# Editing a nanobody against a helix-turn-helix protein

The target was a helix-turn-helix protein from Microbacteriaceae.

Target sequence: MPRTERALPVDGAPDPWPDVPSEDRLTEIARQFVLRLRDEIGDRSVRSVAAEAGLNHMTVLNVLAGRAWPDLATIGRLELALNADLYTSHSVRDN

Starting nanobody, numbered sequentially along the chain: QVQLVESGGGLVQAGGSLRLSCAASGRTEDLFQMGWFRRAPGKEREFVATIEVFSTATLYTDSVKGRFTISRDHAKNTVSLQMNSLRPEDTAVYYCAAMDVSGENQDFSNADYWGQGTRVTVSA

Folding the sequences together gives this model.
């Protein structure tokens, strides 16, 4: 049975991605991941960060653009390479 | 598709400043890198500066370091080039260029989109 394709993160948030919060809580988790990833990359090139993480450059670009949902391995590789916490649902869960 | 339109060119005396602007329109959500090239009379187009969309990484050709600053306004889909301490050798047509994540090119020298150019003339 085919499943309905899940909307991409960019499709669930107002323009411009990733600057405006989404009312969809799952999309907001992805948006916050992208914001933290952007902040941790800083002034380094995305290509160099991807190489350090053992990821294809386009994989990281697609995550940043909201064109892909990062899987657990991608999240982990980026966090290890950047020595930083990128994923959290904490702030979206209304602590 | 994406259209790039440059503005801000003109005539300026050596030592002066200009600010170039490039507005991107169309399907801009997939752009990941933007920047500037220039073509001086009788010369090949050469790289000037670039900025990444998803990081703060910038890169400049050596002859403009410390004089030119590239910046980007994400909300307006514009990239700007602040050109200070201009020299006669900076005289050229300046072209905006951009890279798309869905494109096959990953080398900025062969960018996916190009503007029509804006002329900068620096008089002695």
């Amino acid at each position: 049975m085919p499943r309905t394709e899940r909307a991409l993160p960019v499709d669930g948030a107002p323009d411009p991605w990733p600057d405006v919060p989404s009312e969809d809580r799952l999309t907001e988790i992805a948006r916050q991941f992208v914001l933290r990833l952007r902040d941790e990359i800083g002034d380094r090139s995305v290509r160099s960060v991807a190489a350090e993480a053992g990821l294809n450059h386009m994989t990281v670009l697609n995550v940043l653009a909201g064109r892909a949902w990062p899987d657990l391995a991608t999240i982990g590789r980026l966090e290890l390479a950047l020595n930083a916490d990128l994923y959290t649902s904490h702030s979206v869960r209304d602590n | 598709q994406v259209q790039l339109v440059e503005s801000g060119g003109g005539l300026v005396q050596a030592g002066g400043s200009l600010r170039l602007s490039c507005a991107a329109s169309g399907r801009t959500e997939d752009l990941f890198q933007m920047g500037w090239f220039r073509r001086a009379p009788g010369k090949e187009r050469e790289f000037v500066a670039t900025i990444e969309v998803f990081s703060t990484a910038t890169l400049y050709t050596d002859s403009v370091k410390g004089r030119f600053t590239i910046s980007r306004d994400h909300a307006k889909n514009t990239v700007s080039l602040q050109m200070n301490s201009l020299r006669p050798e900076d005289t050229a047509v300046y072209y905006c260029a951009a890279m798309d994540v869905s494109g096959e090119n990953q080398d900025f020298s062969n960018a996916d989109y190009w503007g029509q150019g804006t002329r900068v003339t620096v008089s002695a």

No experiment stands behind the structures or binding outcomes here; all are predictions.

## F32Y

The first edit added a hydroxyl to Phe32, a residue in the binder's CDR1 that rested against target Leu61. Modelled in complex with the target, the mutant seemed a stronger binder than the start, and it became the incumbent, the design on which further edits were built. Tyr32 kept the Leu61 contact and showed no new one, so the contacts did not explain the gain.

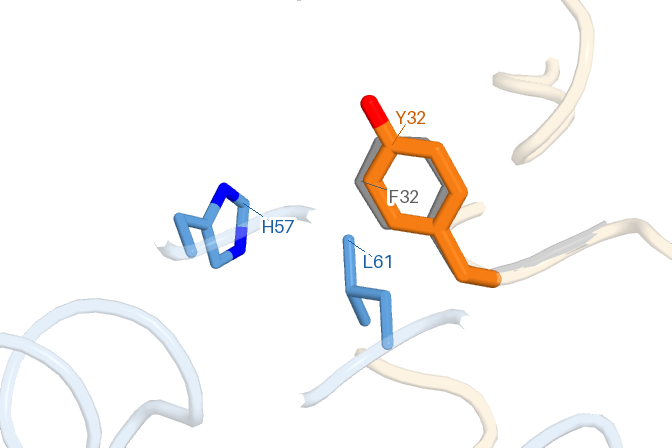
F32Y beside target His57 and Leu61, with the old side chain in gray, the new one in orange and target residues in blue. Only one of the repeated predictions is pictured each time, with dashes for its possible hydrogen bonds; the text follows the consensus of the predictions, so the two can differ.

## V101K

Val101, in the binder's CDR3, also leaned on target Leu61, and this edit replaced it with lysine. Predicted binding fell sharply, and the incumbent stayed. The mutant could not be placed reliably on the target. A long, charged side chain was probably a poor partner for a greasy leucine.

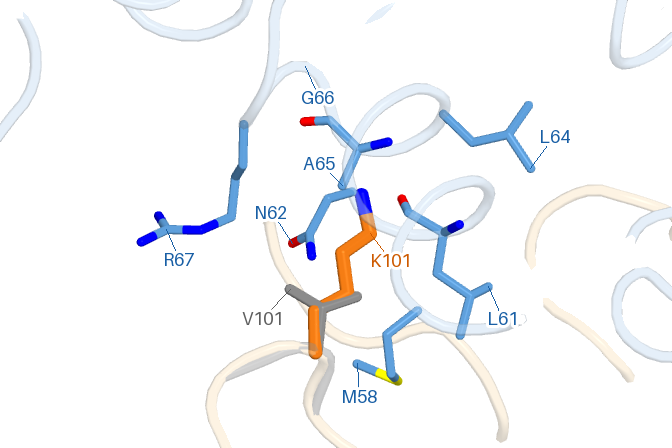
V101K laid onto the incumbent's pose, near target Met58, Leu61, Asn62 and Arg67.

## Y32L

This edit traded the binder's Tyr32 ring, which lay against target Leu61, for leucine. Grafting it onto the incumbent greatly loosened the modelled grip, so tyrosine remained. No convincing bound arrangement emerged. Since phenylalanine and tyrosine both did much better, the position seemed to need a broad aromatic face as well as hydrophobicity.

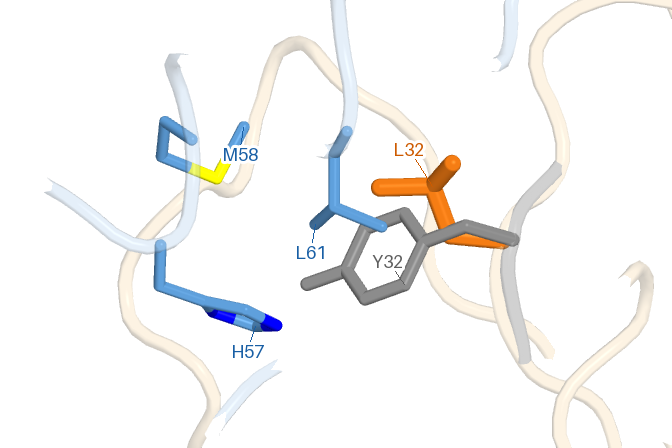
Y32L laid onto the incumbent's pose, beside target His57, Met58 and Leu61.

## S55K

Ser55, in the binder's CDR2, hydrogen-bonded to the backbone of target Arg44. With lysine in its place, binding was expected to be far poorer, and the edit was dropped. The model of the complex was uncertain. Serine's short reach lets it sit close to a backbone, where lysine may have had too little room.

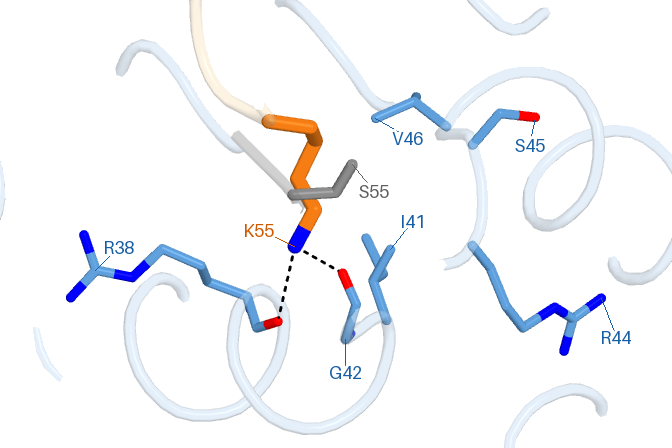
S55K among target Arg38, Ile41, Gly42, Arg44, Ser45 and Val46.

## F54Y

The binder's Phe54, in CDR2, covered Leu64 and Ala65 on a target helix. When it became tyrosine, predicted binding stayed about the same, and the incumbent kept its phenylalanine. Tyr54 lay against the same target residues, suggesting that the ring did the work and the hydroxyl was merely tolerated.

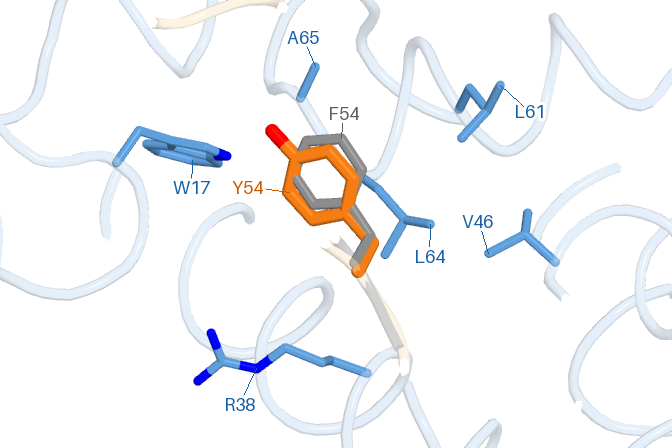
F54Y with target Trp17, Arg38, Val46, Leu61, Leu64 and Ala65.

## E52Q

Glutamine replaced the binder's Glu52, a CDR2 residue that touched target Ser45 and hydrogen-bonded to the backbone of target Val46. With this edit included, the binder was predicted to trail the incumbent badly, so glutamate stayed. The mutant had no dependable pose. Although similar in size, glutamine lacks the charge and swaps an acceptor oxygen for a donor group, which may have undermined the backbone bond.

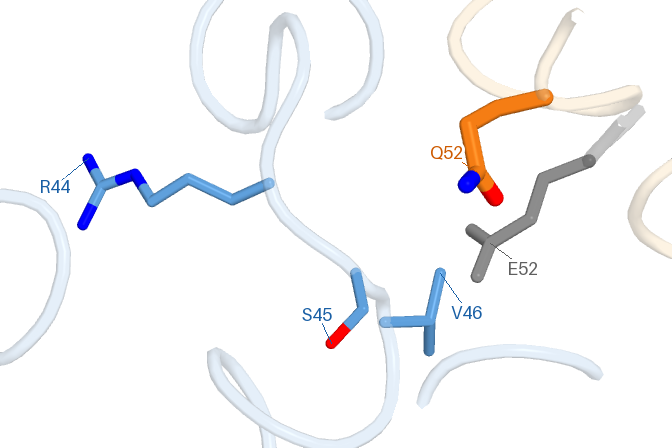
E52Q next to target Arg44, Ser45 and Val46.

## S55F

This edit put phenylalanine in place of Ser55, the binder's link to the backbone of target Arg44. The modelled mutant appeared to be a much weaker binder and was set aside. Its position on the target was unclear. A charged side chain and an aromatic one had now fared alike here, pointing to excess bulk, loss of the hydroxyl, or both.

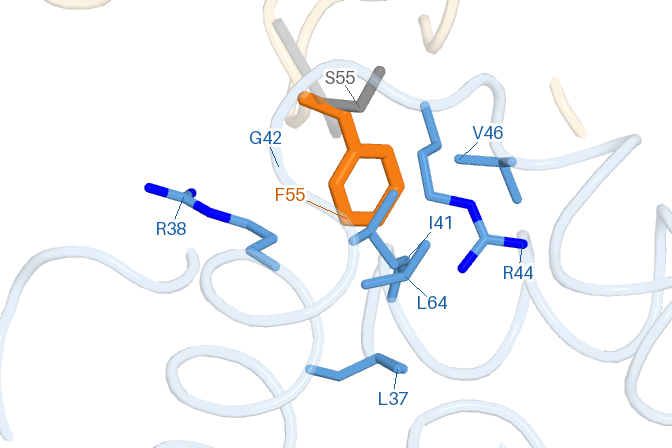
S55F laid onto the incumbent's pose, near target Arg38, Ile41, Arg44 and Val46.

## T56Y

The binder's Thr56, in CDR2, nestled against target Asp43 and hydrogen-bonded to the backbones of target Gly42 and Asp43. After a change to tyrosine, computed binding was greatly reduced, and the incumbent stood.

Tyr56 kept the backbone-to-backbone bond with target Gly42, lay against target Arg38 and Gly42, and hydrogen-bonded to target Asp39. Threonine's other bonds to the loop were gone, however, and the new contacts apparently could not make up for them.

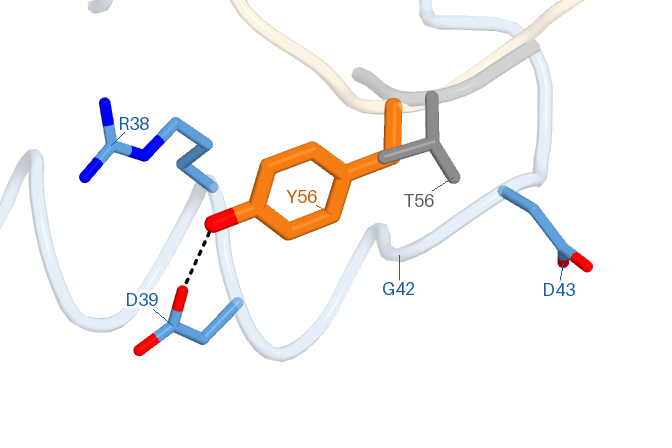
T56Y alongside target Arg38, Asp39, Gly42 and Asp43.

## T56H

Histidine was next to replace the binder's Thr56 at the target's Gly42–Asp43 loop. Adding this edit to the incumbent left the predicted hold far weaker, and it was not kept. The model gave no trustworthy complex. Histidine can form hydrogen bonds, but its ring probably could not put them where threonine's short hydroxyl did.

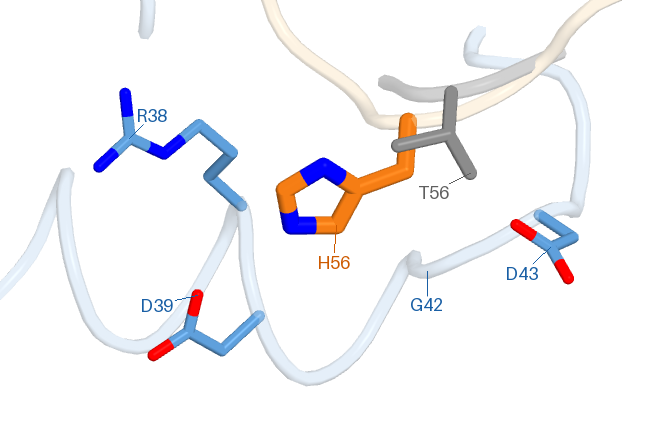
T56H with target Arg38, Asp39, Gly42 and Asp43.

## V101E

This edit placed an acid where the binder's Val101 met target Leu61. Binding was expected to be much worse as a result, so valine stayed. The mutant found no well-defined seat on the target. With both charges faring poorly, the likely problem was putting a longer, charged side chain on a hydrophobic spot, whatever its sign.

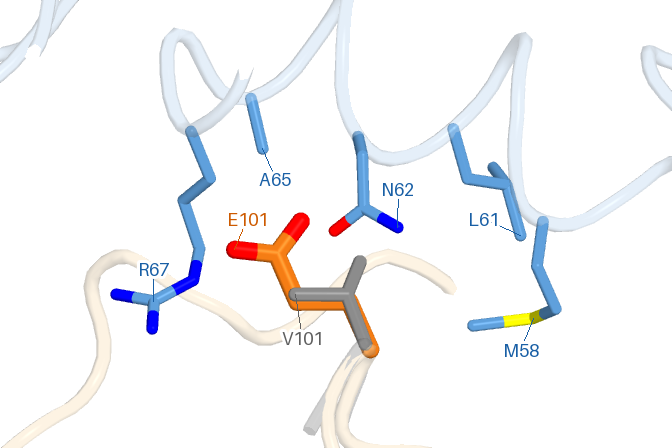
V101E laid onto the incumbent's pose, near target Met58, Leu61, Asn62, Ala65 and Arg67.

## T56D

The binder's Thr56, bonded to the backbone at target Gly42 and Asp43, was changed to the similarly sized aspartate. With the edit applied, the predicted interaction weakened greatly, and threonine was retained. No reliable pose resulted. Aspartate may have been repelled by target Asp43, but a reason that also covers tyrosine and histidine is that the loop needed a hydrogen-bond donor on a short side chain.

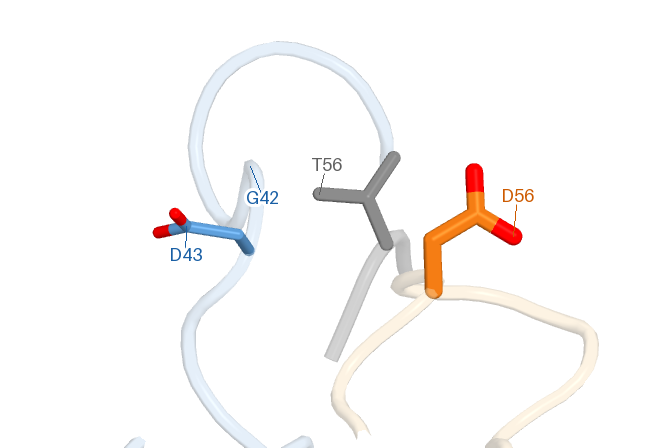
T56D beside target Gly42 and Asp43.

## S102T

Ser102, in the binder's CDR3, had no consistent contact with the target, and this edit made it threonine. The mutant was predicted to outbind the incumbent and took its place, carrying F32Y along. Thr102 rested against target Arg67. Its extra methyl group plausibly supplied a small surface for the long arginine side chain to lean on.

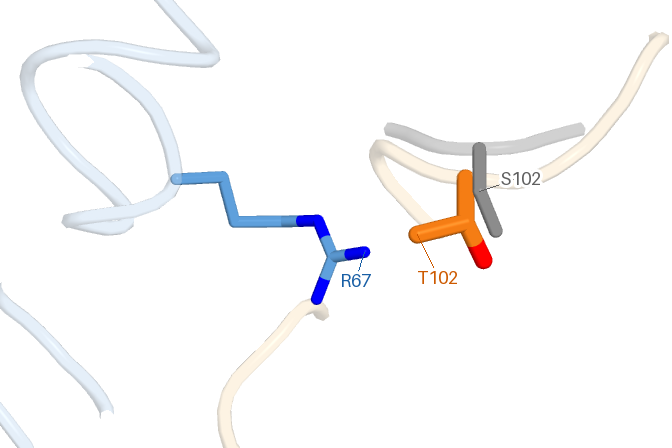
S102T next to target Arg67.

## E29S

Serine replaced Glu29, a residue in the binder's CDR1 with no regular partner on the target. In the modelled complex this mutant looked the stronger binder, and it became the incumbent.

Ser29 only grazed target Val10 and Ala65, while a contact between binder Phe54 and target Leu61 disappeared. These changes did not account for the gain. One possibility is that glutamate had held an unpaired charge too near nonpolar surface.

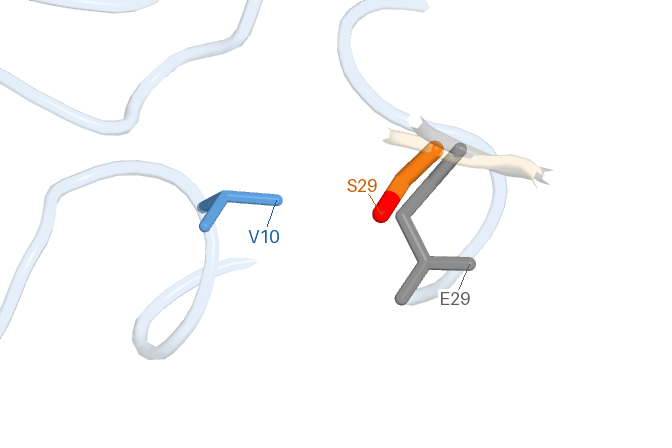
E29S near target Val10.

## V101E, revisited

Glutamate was tried again at binder position 101, where the valine now touched both Leu61 and Asn62 of the target. Predicted binding dropped steeply, and the incumbent was unchanged. Once more the binder could not be positioned with any certainty. The intervening edits, including the threonine next door, apparently had not eased the need for a compact nonpolar residue.

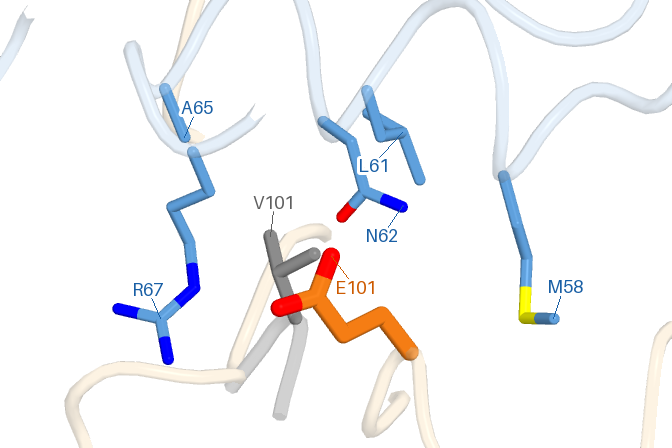
V101E among target Met58, Leu61, Asn62, Ala65 and Arg67.

## F54L

This edit exchanged the binder's Phe54, still lying over target Leu64 and Ala65, for leucine. Introducing it into the incumbent slackened the computed grip by a wide margin, so it was discarded. The bound geometry was left in doubt. Given that tyrosine had been tolerated, leucine probably lacked the reach and flat surface of a ring.

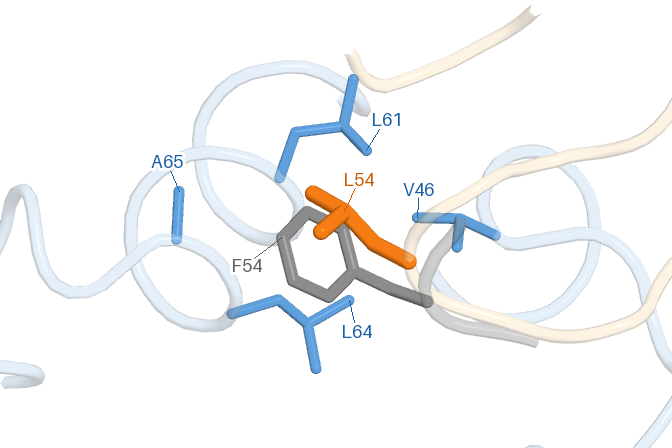
F54L with target Val46, Leu61, Leu64 and Ala65.

## F54V

Valine, smaller still, then replaced the binder's Phe54 against target Leu64 and Ala65. Binding was expected to be far poorer, and phenylalanine stayed.

Val54 touched target Arg38 and Leu64 but not Ala65. Elsewhere, binder Glu52 gained a contact with target Val46, while binder Thr56 lost its hydrogen bonds to target Gly42 and Asp43. The ring may therefore have helped hold the rest of CDR2 in register with the target loop.

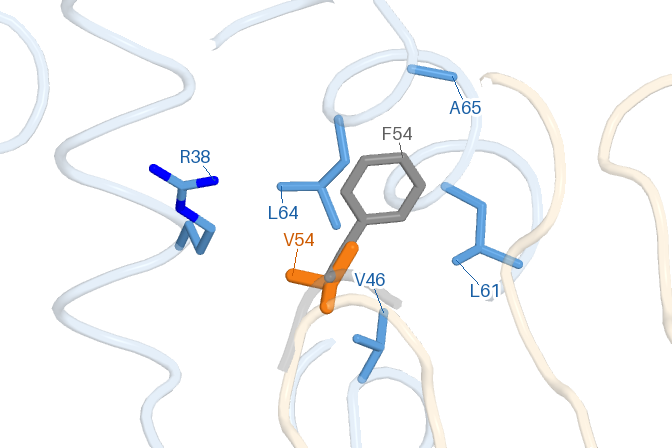
F54V amid target Arg38, Val46, Leu61, Leu64 and Ala65.

## Y32K

Lysine took the place of the binder's Tyr32, which sat on target Leu61. Carrying this edit, the binder was predicted to fall far short of the incumbent, and tyrosine was kept. No credible docked structure emerged. Like leucine, lysine removed the aromatic face, and its charge was probably unwelcome beside Leu61 too.

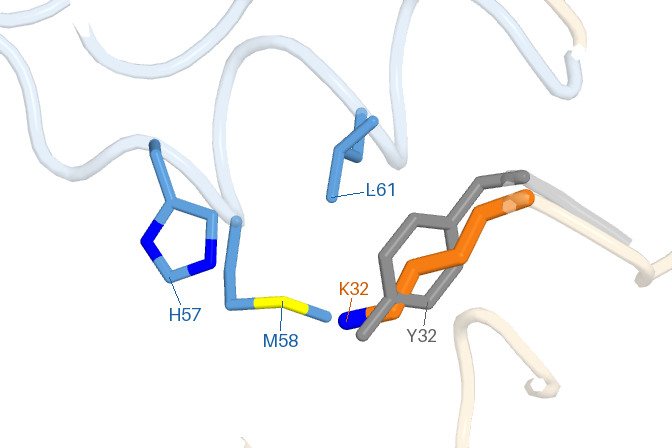
Y32K beside target His57, Met58 and Leu61.

## The final design

The best design of the series combined F32Y, S102T and E29S. It was predicted to bind far better than the start, with moderate confidence in the modelled interface.

Final sequence: QVQLVESGGGLVQAGGSLRLSCAASGRTSDLYQMGWFRRAPGKEREFVATIEVFSTATLYTDSVKGRFTISRDHAKNTVSLQMNSLRPEDTAVYYCAAMDVTGENQDFSNADYWGQGTRVTVSA

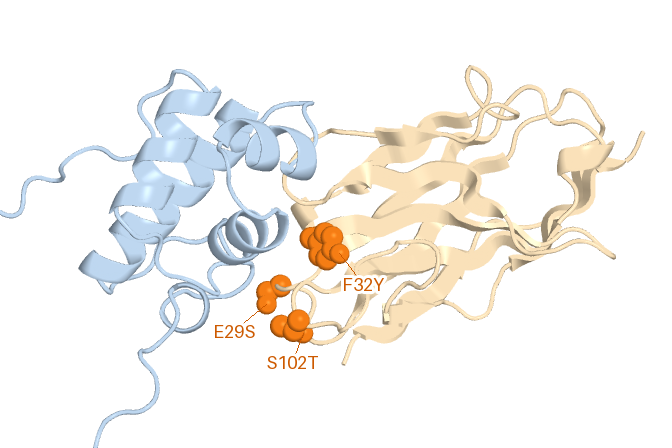
The whole final complex, with the target in pale blue, the binder in pale orange and side chains that differ from the start as orange spheres.

## What this target wants from a binder

The predictions favored hydrophobic cover for the target helix bearing Leu61, Leu64 and Ala65. On the binder, that meant an aromatic ring at 32, preferably tyrosine, either phenylalanine or tyrosine at 54, and a compact nonpolar residue such as valine at 101.

Along the target backbone from Gly42 to Val46, they favored closely fitted hydrogen bonds from CDR2: a carboxylate at Glu52 and small hydroxyl side chains at Ser55 and Thr56. At the margins, they preferred threonine to serine at binder position 102, and serine to glutamate at 29.

The final model also had binder Asp30 in a salt bridge with target Arg67, binder His74 hydrogen-bonded to target Asp19, and binder Ala57 and Gln106 against target Ser45 and Met58, respectively. No edit tested their importance.

The changes to avoid in the binder, by these predictions, were removing the ring at 32 or 54, placing a charge at 101, swapping the acid at 52 for an amide, adding bulk at 55 or 56, and putting an acid at 56.